The target is a DUF4258 domain-containing protein: MDIVVSQHAIKRYRKRTFSFDQSDQEVEALLANVVQKGQILSRRPGDVWELKYRDSYVVVDIDIDSDKVTVITFLGDQVYRRWAKKKEIMPRYVPRKVAR

The starting antibody Fv, numbered sequentially along each chain: VH: QVQLVESGGGVVQPGRSLRLSCAASGFTFSLYDMHWVRQAPGKGLEWVAVIVLLGGKKYYTDSVKGRFTISRDNSKNTLYLQMNTLRAEDTAVYYCARESNGKDVLYYGGMDVWGKGTTVTVSS VL: DIQMTQSPSSLSASVGDRVTITCRASQSINSRLNWYQQKPGKAPKLLIYAASSLQSGVPSRFSGSGSGTDFTLTISSLQPEDFATYYCQQNLGNSDTFGGGTKVEIK

Computed backbone of the complex, before any changes:
């Protein structure tokens, strides 16, 4: 199954881990690792899935027909997510399939 | 040939520091999550730490948090464990290990390559 | 941390015996459970990953089963080279955890 990482996910990874010195290709590999080694936590609206590997969380679109997984966004790690929850600012996926 | 070789072990007094190294060869080191696992004399395996590929996130067992730092230098294919404020309880053989990668999604791999270990003895 | 309770701590068996080792997690780890073999003076060797998947190069007499909290390693017909200590390990949590080990001895 091919893993494709969106530019949005790369931007979110850098912002939410404060990791600004990594190339796009390096961030792509980091996010692909979450997909390869992660577990499905939940199905979200828009026929997409939340995956977790250790404390890294991503939202993916799994397209069985094209044998492709797309990393749509990076939700953050446990530190960011705890901070965001305290501020009542939970990372959210914007559903591509549902949003037209 | 895939290989991991640890070095830097020795005999030290409590409170002192040591730095362990693990030299990797035969695979693309930067693309693997890497672990340290230790084994005290006559005891079982104890997981110590992991560093995610490329130098991503780091995780530690509770007993070493704040004292040990895992790191990697991908240009030298080398994994490190900086051990500060050493205690007698840290006496062990220290192994480095590679976590396997899959090509499929949701691959739940184990530590498929291990070094032969380096011995750390902390005694007064 | 997720605790792993492994039993028995040791056992004696003869060549040809069926050997069963169990591992229990303090909370569900789904199928993120690995089994390792370690011989005296040697590094551990991965046998089973993802609860039941056989690592490449490992003989088919080794099998793993279980999910959730209860897991079993089975050696269907013990061979002389199988006398060793066996460990389970979970890698679902942020931290990994090994079981206490099971020493398999001859007789």
């Amino acid at each position: 199954m091919d893993i494709v990482v969106s530019q949005h996910a790369i931007k979110r990874y850098r912002k939410r881990t404060f990791s600004f010195d990594q190339s796009d290709q390096e961030v792509e590999a980091l996010l692909a690792n979450v997909v390869q080694k992660g577990q499905i936590l939940s199905r979200r609206p828009g026929d997409v899935w939340e995956l977790k590997y250790r404390d890294s969380y991503v939202v993916v679109d799994i397209d069985i027909d094209s044998d492709k997984v797309t990393v749509i966004t990076f939700l953050g790690d446990q530190v960011y997510r705890r901070w965001a929850k305290k501020k009542e600012i939970m990372p959210r996926y914007v559903p591509r399939k549902v949003a037209r | 040939q895939v290989q991991l070789v640890e070095s830097g072990g020795g005999v030290v007094q409590p409170g002192r520091s040591l730095r362990l190294s693990c030299a990797a060869s035969g695979f693309t080191f930067s693309l693997y999550d890497m672990h340290w696992v230790r084994q005290a004399p006559g005891k079982g395996l104890e997981w110590v730490a992991v560093i995610v590929l490329l130098g991503g996130k780091k995780y530690y067992t509770d007993s070493v948090k704040g004292r040990f730092t895992i790191s990697r230098d991908n240009s030298k294919n080398t994994l490190y464990l900086q051990m500060n404020t050493l205690r007698a309880e840290d006496t062990a053989v220290y192994y480095c290990a590679r976590e396997s990668n899959g090509k499929d999604v949701l691959y739940y791999g184990g530590m498929d390559v291990w070094g032969k270990g380096t011995t750390v003895t902390v005694s007064s | 941390d997720i605790q792993m309770t492994q039993s028995p701590s040791s056992l004696s068996a003869s060549v040809g015996d069926r050997v069963t080792i169990t591992c229990r997690a303090s909370q569900s780890i789904n199928s993120r459970l690995n089994w390792y073999q370690q011989k005296p003076g040697k590094a551990p060797k991965l046998l089973i990953y993802a609860a039941s998947s056989l690592q490449s190069g490992v003989p088919s007499r080794f099998s793993g089963s279980g999910s959730g909290t209860d897991f079993t390693l089975t050696i269907s017909s013990l061979q002389p080279e199988d006398f060793a200590t066996y460990y389970c390990q979970q890698n679902l949590g942020n931290s990994d955890t090994f079981g206490g080990g099971t020493k398999v001895e001859i007789k």

All structures here are modeled, and the effects on binding are estimates drawn from them that no experiment has tested.

Should I prioritize VH L53F + VL R32K when choosing which binders to make?

Prediction: No, expected binding falls sharply. In the starting design, our first incumbent, VH L53 nestles against target A29, L30 and N33, while VL R32 hydrogen-bonds to the backbone of target K37. The candidate cannot be placed reliably, so neither the bulkier ring nor the shorter lysine can be singled out.

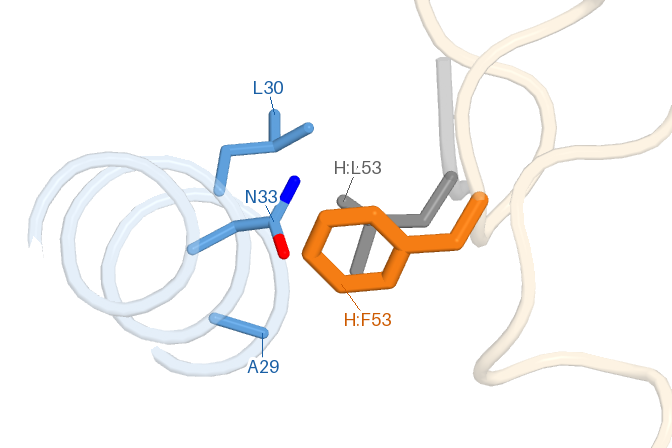
VH L53F beside target A29, L30 and N33, with the old side chain gray, the new one orange and target residues blue. Throughout, dashed lines are the polar contacts of just the one model drawn; the text goes by what most predictions agree on, which may be fewer bonds.

Is VH L53M + E99N + D104F worse at binding than the incumbent?

Prediction: Yes, far worse, with no trustworthy binding geometry. VH E99 forms salt bridges with target K37 and R54 that neutral asparagine cannot keep. That is a plausible cost, though the candidate also replaces the leucine on the target helix and the peripheral VH D104.

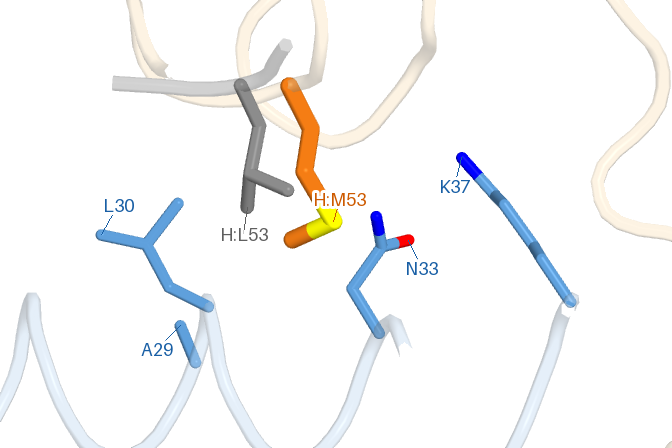
VH L53M with target A29, L30, N33 and K37.

Is VL D96Y an upgrade?

Prediction: No, a large downgrade. Tyrosine touches and hydrogen-bonds to target R54, but gives up aspartate's salt bridge to it. VH E99 also loses its links to target R54 and Y53. The arginine apparently prefers a negative charge here.

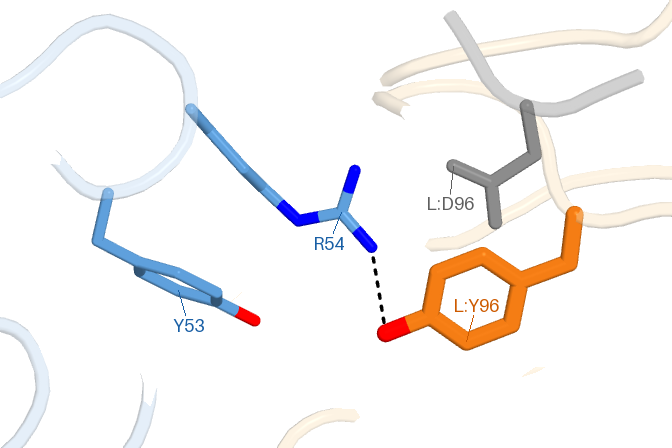
VL D96Y with target Y53 and R54.

Would the antibody bind better or worse after VH L53F + VL L92F + VL G93R?

Prediction: Much worse. In the incumbent, VL L92 rests on target Q39, and the VL G93 backbone hydrogen-bonds to target R54. Every swap adds bulk, so crowding is possible, but the candidate's placement is too uncertain to tell.

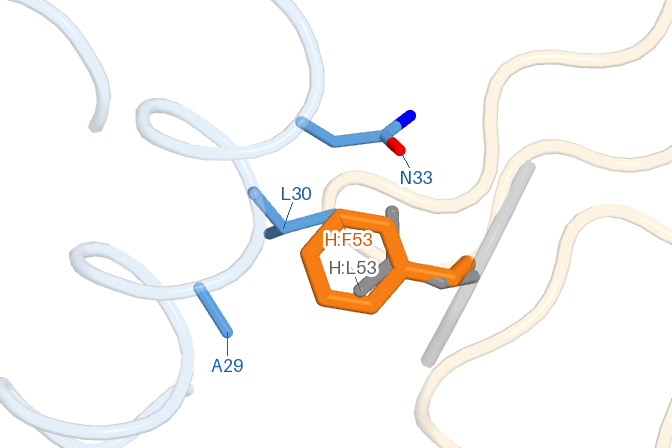
VH L53F overlaid on the earlier design's pose, with target A29, L30 and N33.

Does VH L54F + E99D make the association less stable?

Prediction: No, it should become more stable, and both swaps carry forward. VH F54 keeps its contact with target E26 and trades L30 for A29. The shorter VH D99 only grazes the glutamate's former partners. Its loop exchanges some contacts too, with VH S100 gaining a backbone hydrogen bond to target K37 and VH L106 reaching target L51. Either swap could be responsible.

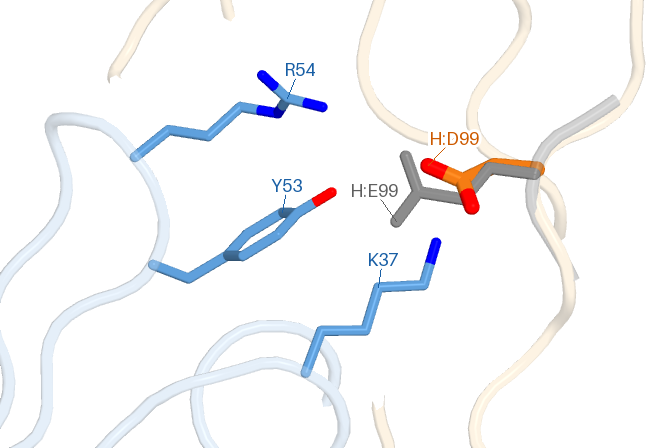
VH E99D with target K37, Y53 and R54.

Does VH V105Q + VL R32Y deserve priority?

Prediction: No, modeled binding drops steeply and no convincing complex emerges. Polar glutamine may suit the greasy patch under VH V105 (target M1, I3, V35 and V69) poorly, but the VL arginine that holds the target backbone disappears too.

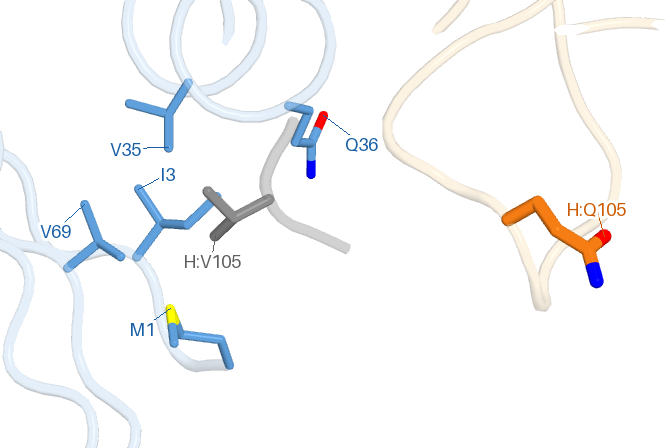
VH V105Q overlaid on the earlier design's pose, with target M1, I3, V35, Q36 and V69.

Is VH V105I a worse binder than the incumbent?

Prediction: No, about equivalent. Isoleucine covers the same hydrophobic target residues, suggesting that an extra carbon fits but adds little. Valine stays.

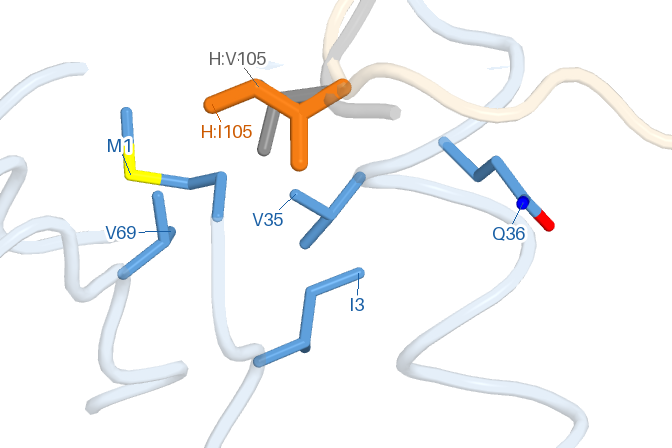
VH V105I with target M1, I3, V35, Q36 and V69.

Is VH L53A + G102Y + L106Y an upgrade?

Prediction: No, a major downgrade. VH L106 pairs its backbone with target V35 and Q36 and lies against Q39, I40 and L51. New rings in this loop might disturb that fit, while alanine offers the target helix less surface. Without a dependable model, these remain guesses.

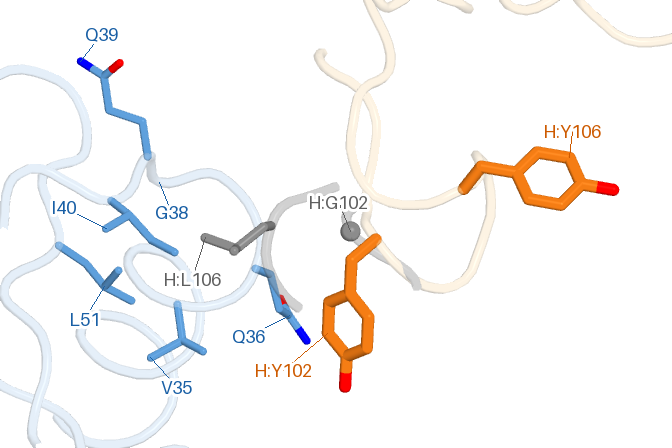
VH L106Y + G102Y overlaid on the earlier design's pose, with target V35, Q36, G38, Q39, I40 and L51.

Would binding be better or worse after VH F54Y?

Prediction: Better, making this the new incumbent. Both rings lie against target E26 and A29. The hydroxyl may suit the partly polar surroundings, but the contacts themselves do not explain the gain.

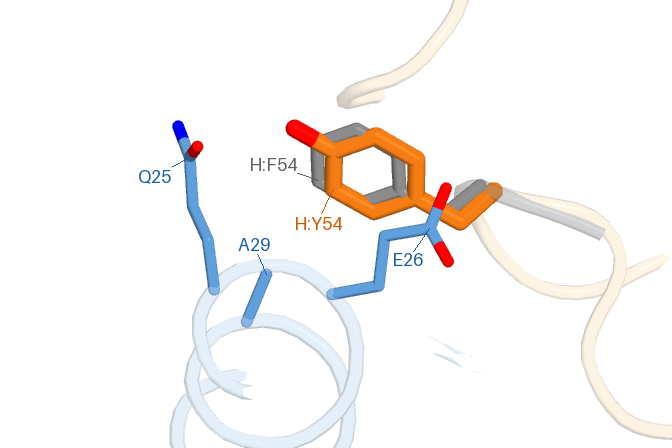
VH F54Y with target Q25, E26 and A29.

Does VH Y107F destabilize the complex?

Prediction: No, stability should be about the same. The hydrogen bond to target Q36 runs backbone to backbone and survives the loss of the hydroxyl. The incumbent keeps tyrosine.

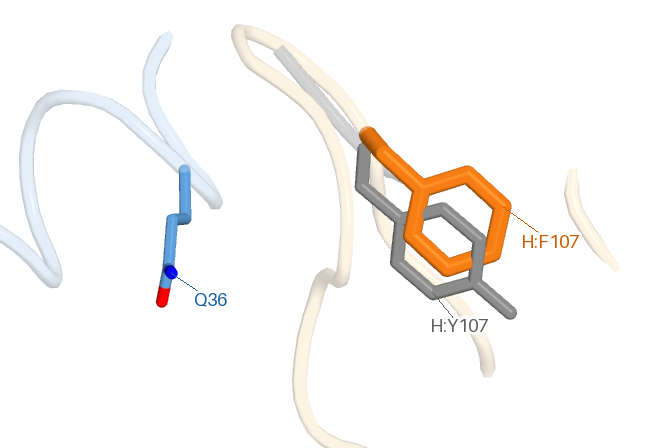
VH Y107F with target Q36.

Should I prioritize VH D99F + D104N?

Prediction: No, expected binding falls a long way, and the pose becomes uncertain. In the current incumbent, VH D99 forms a salt bridge with target K37, whereas VH D104 merely brushes target M1 and Q36. That makes D99F the likelier culprit, though it is not tested alone.

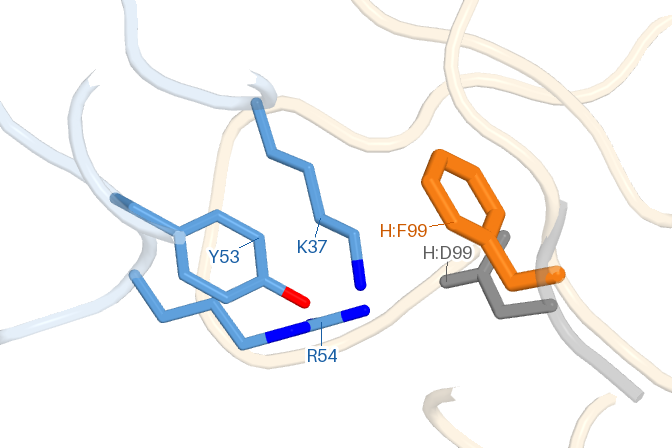
VH D99F with target K37, Y53 and R54.

Is VH Y59D + VH G102N + VL R32H worse at binding than the incumbent?

Prediction: Yes, far worse, with no reliable placement. VH Y59 lies against target R54 and D55, where an aspartate could repel D55. Histidine may also be too short to reach the backbone of target K37 and G38 as VL R32 does.

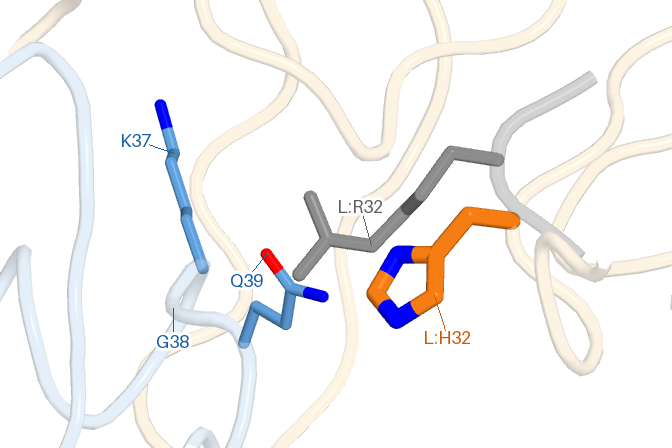
VL R32H with target K37, G38 and Q39.

Is VH G102L an upgrade?

Prediction: No, more of a sidegrade, and glycine stays. Glycine only skims target Q36 and K37, and leucine finds no lasting partner. VL G93 loses its backbone hydrogen bond to target R54 at little apparent cost.

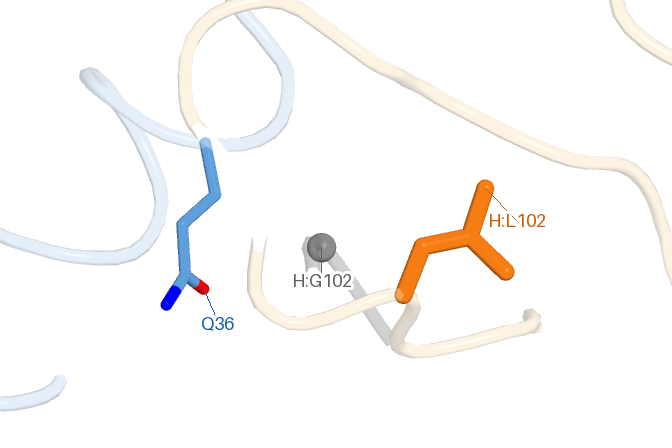
VH G102L with target Q36.

Would the antibody bind better or worse after VH V52E + VH Y107F + VL L92F?

Prediction: Better, and all three swaps join the incumbent. The contacts offer no clear reason: VH E52 stays marginal near target L30 and Y53, VL F92 rests on target Q39 like the leucine, and VH K57 loses its salt bridge to target D77. VH Y107F is neutral alone, which points to the other swaps or the combination.

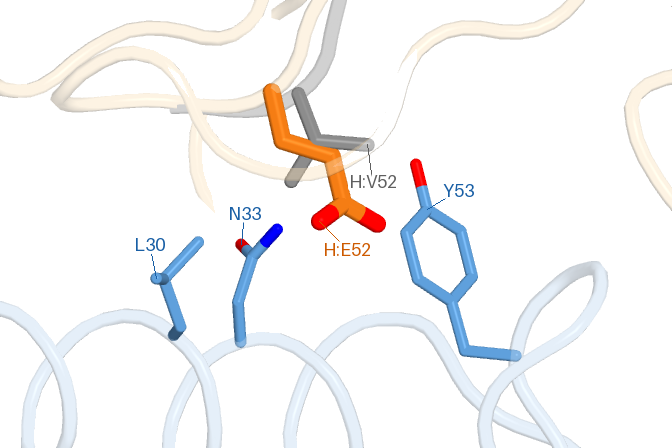
VH V52E with target L30, N33 and Y53.

Does VH D33W + L53I make the association less stable?

Prediction: Yes, much less stable, with no credible pose. VH D33 forms a salt bridge with target K37 and hydrogen-bonds to N33 and Y53. Bulky, uncharged tryptophan probably disrupts this network, although reshaping VH L53 may contribute.

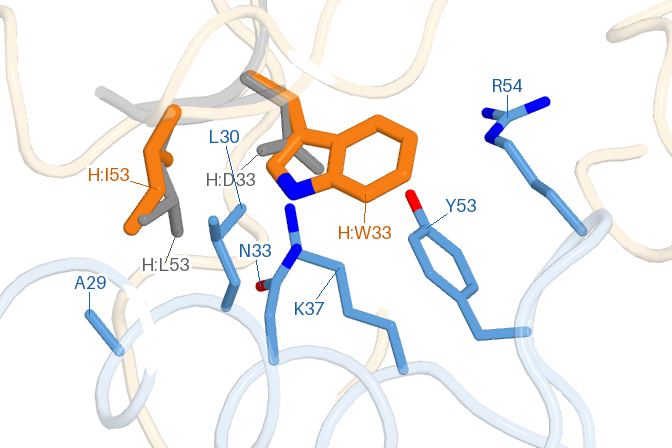
VH D33W + L53I overlaid on the earlier design's pose, with target A29, L30, N33, K37, Y53 and R54.

Should VH Y54N be a priority to make?

Prediction: No, computed binding falls sharply. Asparagine hydrogen-bonds to target Y13 and Q22 and touches L30, but the ring's packing against E26 and A29 is gone, as is the VH V50 contact with target R54. Covering the helix with a broad side chain seems to matter more than adding hydrogen bonds.

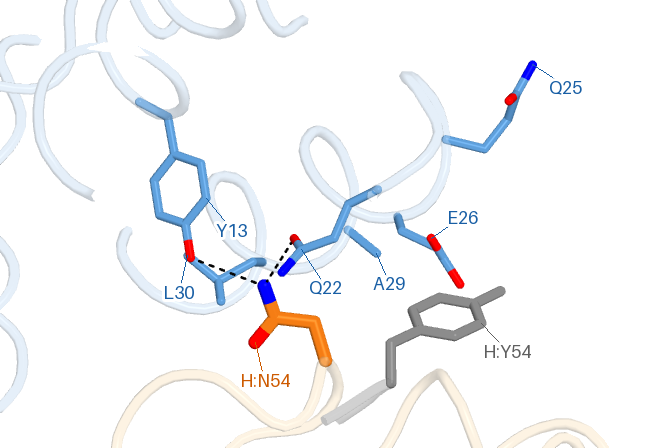
VH Y54N with target Y13, Q22, Q25, E26, A29 and L30.

Is VH L53A + VL F92L + VL S95P a worse binder than the incumbent?

Prediction: Yes, by a wide margin. The swaps shrink the side chains facing the target helix and target Q39, and put a rigid proline near target R54. The modeled complex is too uncertain to separate these effects.

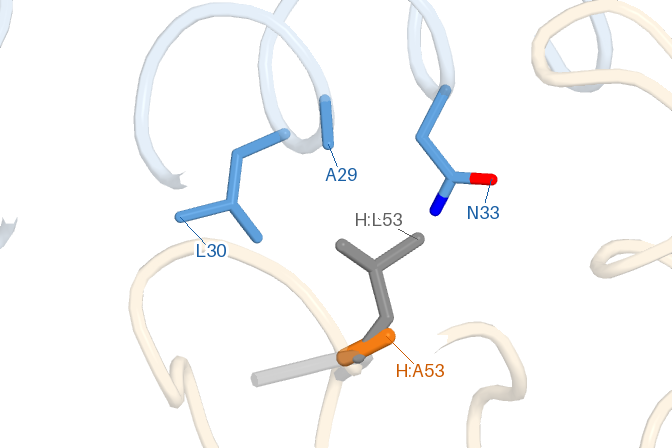
VH L53A overlaid on the earlier design's pose, with target A29, L30 and N33.

Is VH Y54L + D104K + F107Y an upgrade?

Prediction: No, a large downgrade. VH L54 reaches target E26 but misses A29, VH K104 stays peripheral, and VH Y107 keeps its backbone bond. Contacts with target K37, G38 and Q39 are lost elsewhere, although VH K57 regains its salt bridge. Losing the ring at VH 54 fits the earlier results, but the other swaps may share the blame.

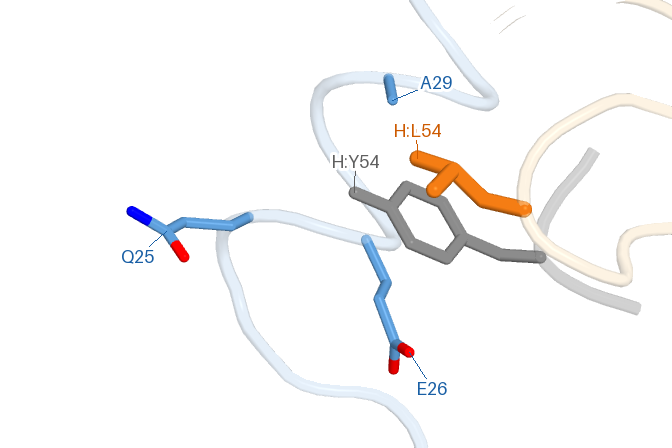
VH Y54L with target Q25, E26 and A29.

The best design overall carries VH V52E + L54Y + E99D + Y107F and VL L92F. It has a confidently modeled interface and is predicted to bind far better than the start.

Its sequence: VH: QVQLVESGGGVVQPGRSLRLSCAASGFTFSLYDMHWVRQAPGKGLEWVAVIELYGGKKYYTDSVKGRFTISRDNSKNTLYLQMNTLRAEDTAVYYCARDSNGKDVLFYGGMDVWGKGTTVTVSS VL: DIQMTQSPSSLSASVGDRVTITCRASQSINSRLNWYQQKPGKAPKLLIYAASSLQSGVPSRFSGSGSGTDFTLTISSLQPEDFATYYCQQNFGNSDTFGGGTKVEIK

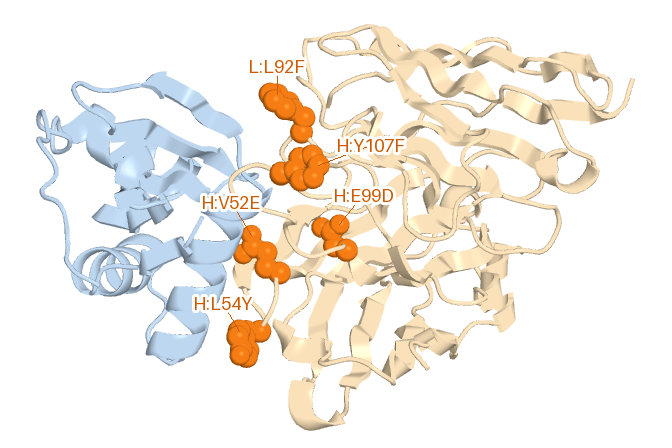
The final complex, with the target pale blue, the binder pale orange and side chains that differ from the start as orange spheres.

For this target, the predictions favor an aromatic ring at VH 54, preferably tyrosine, against target E26 and A29. They favor acids facing the target's basic residues: VH D33 and D99 at K37, and VL D96 at R54. Valine or isoleucine at VH 105 covers the hydrophobic patch, while the backbones of VH 106 and 107 pair with the target's backbone around Q36. VH Y59, VL R32 and VL F92 support this core.

The clearest swaps to avoid, each damaging alone in the models, are VH Y54N and VL D96Y. Keeping VH L53 and VL R32 also looks prudent, as does retaining the acids at VH 33 and 99: every candidate that abandons one is predicted to bind far worse, though always with other swaps alongside.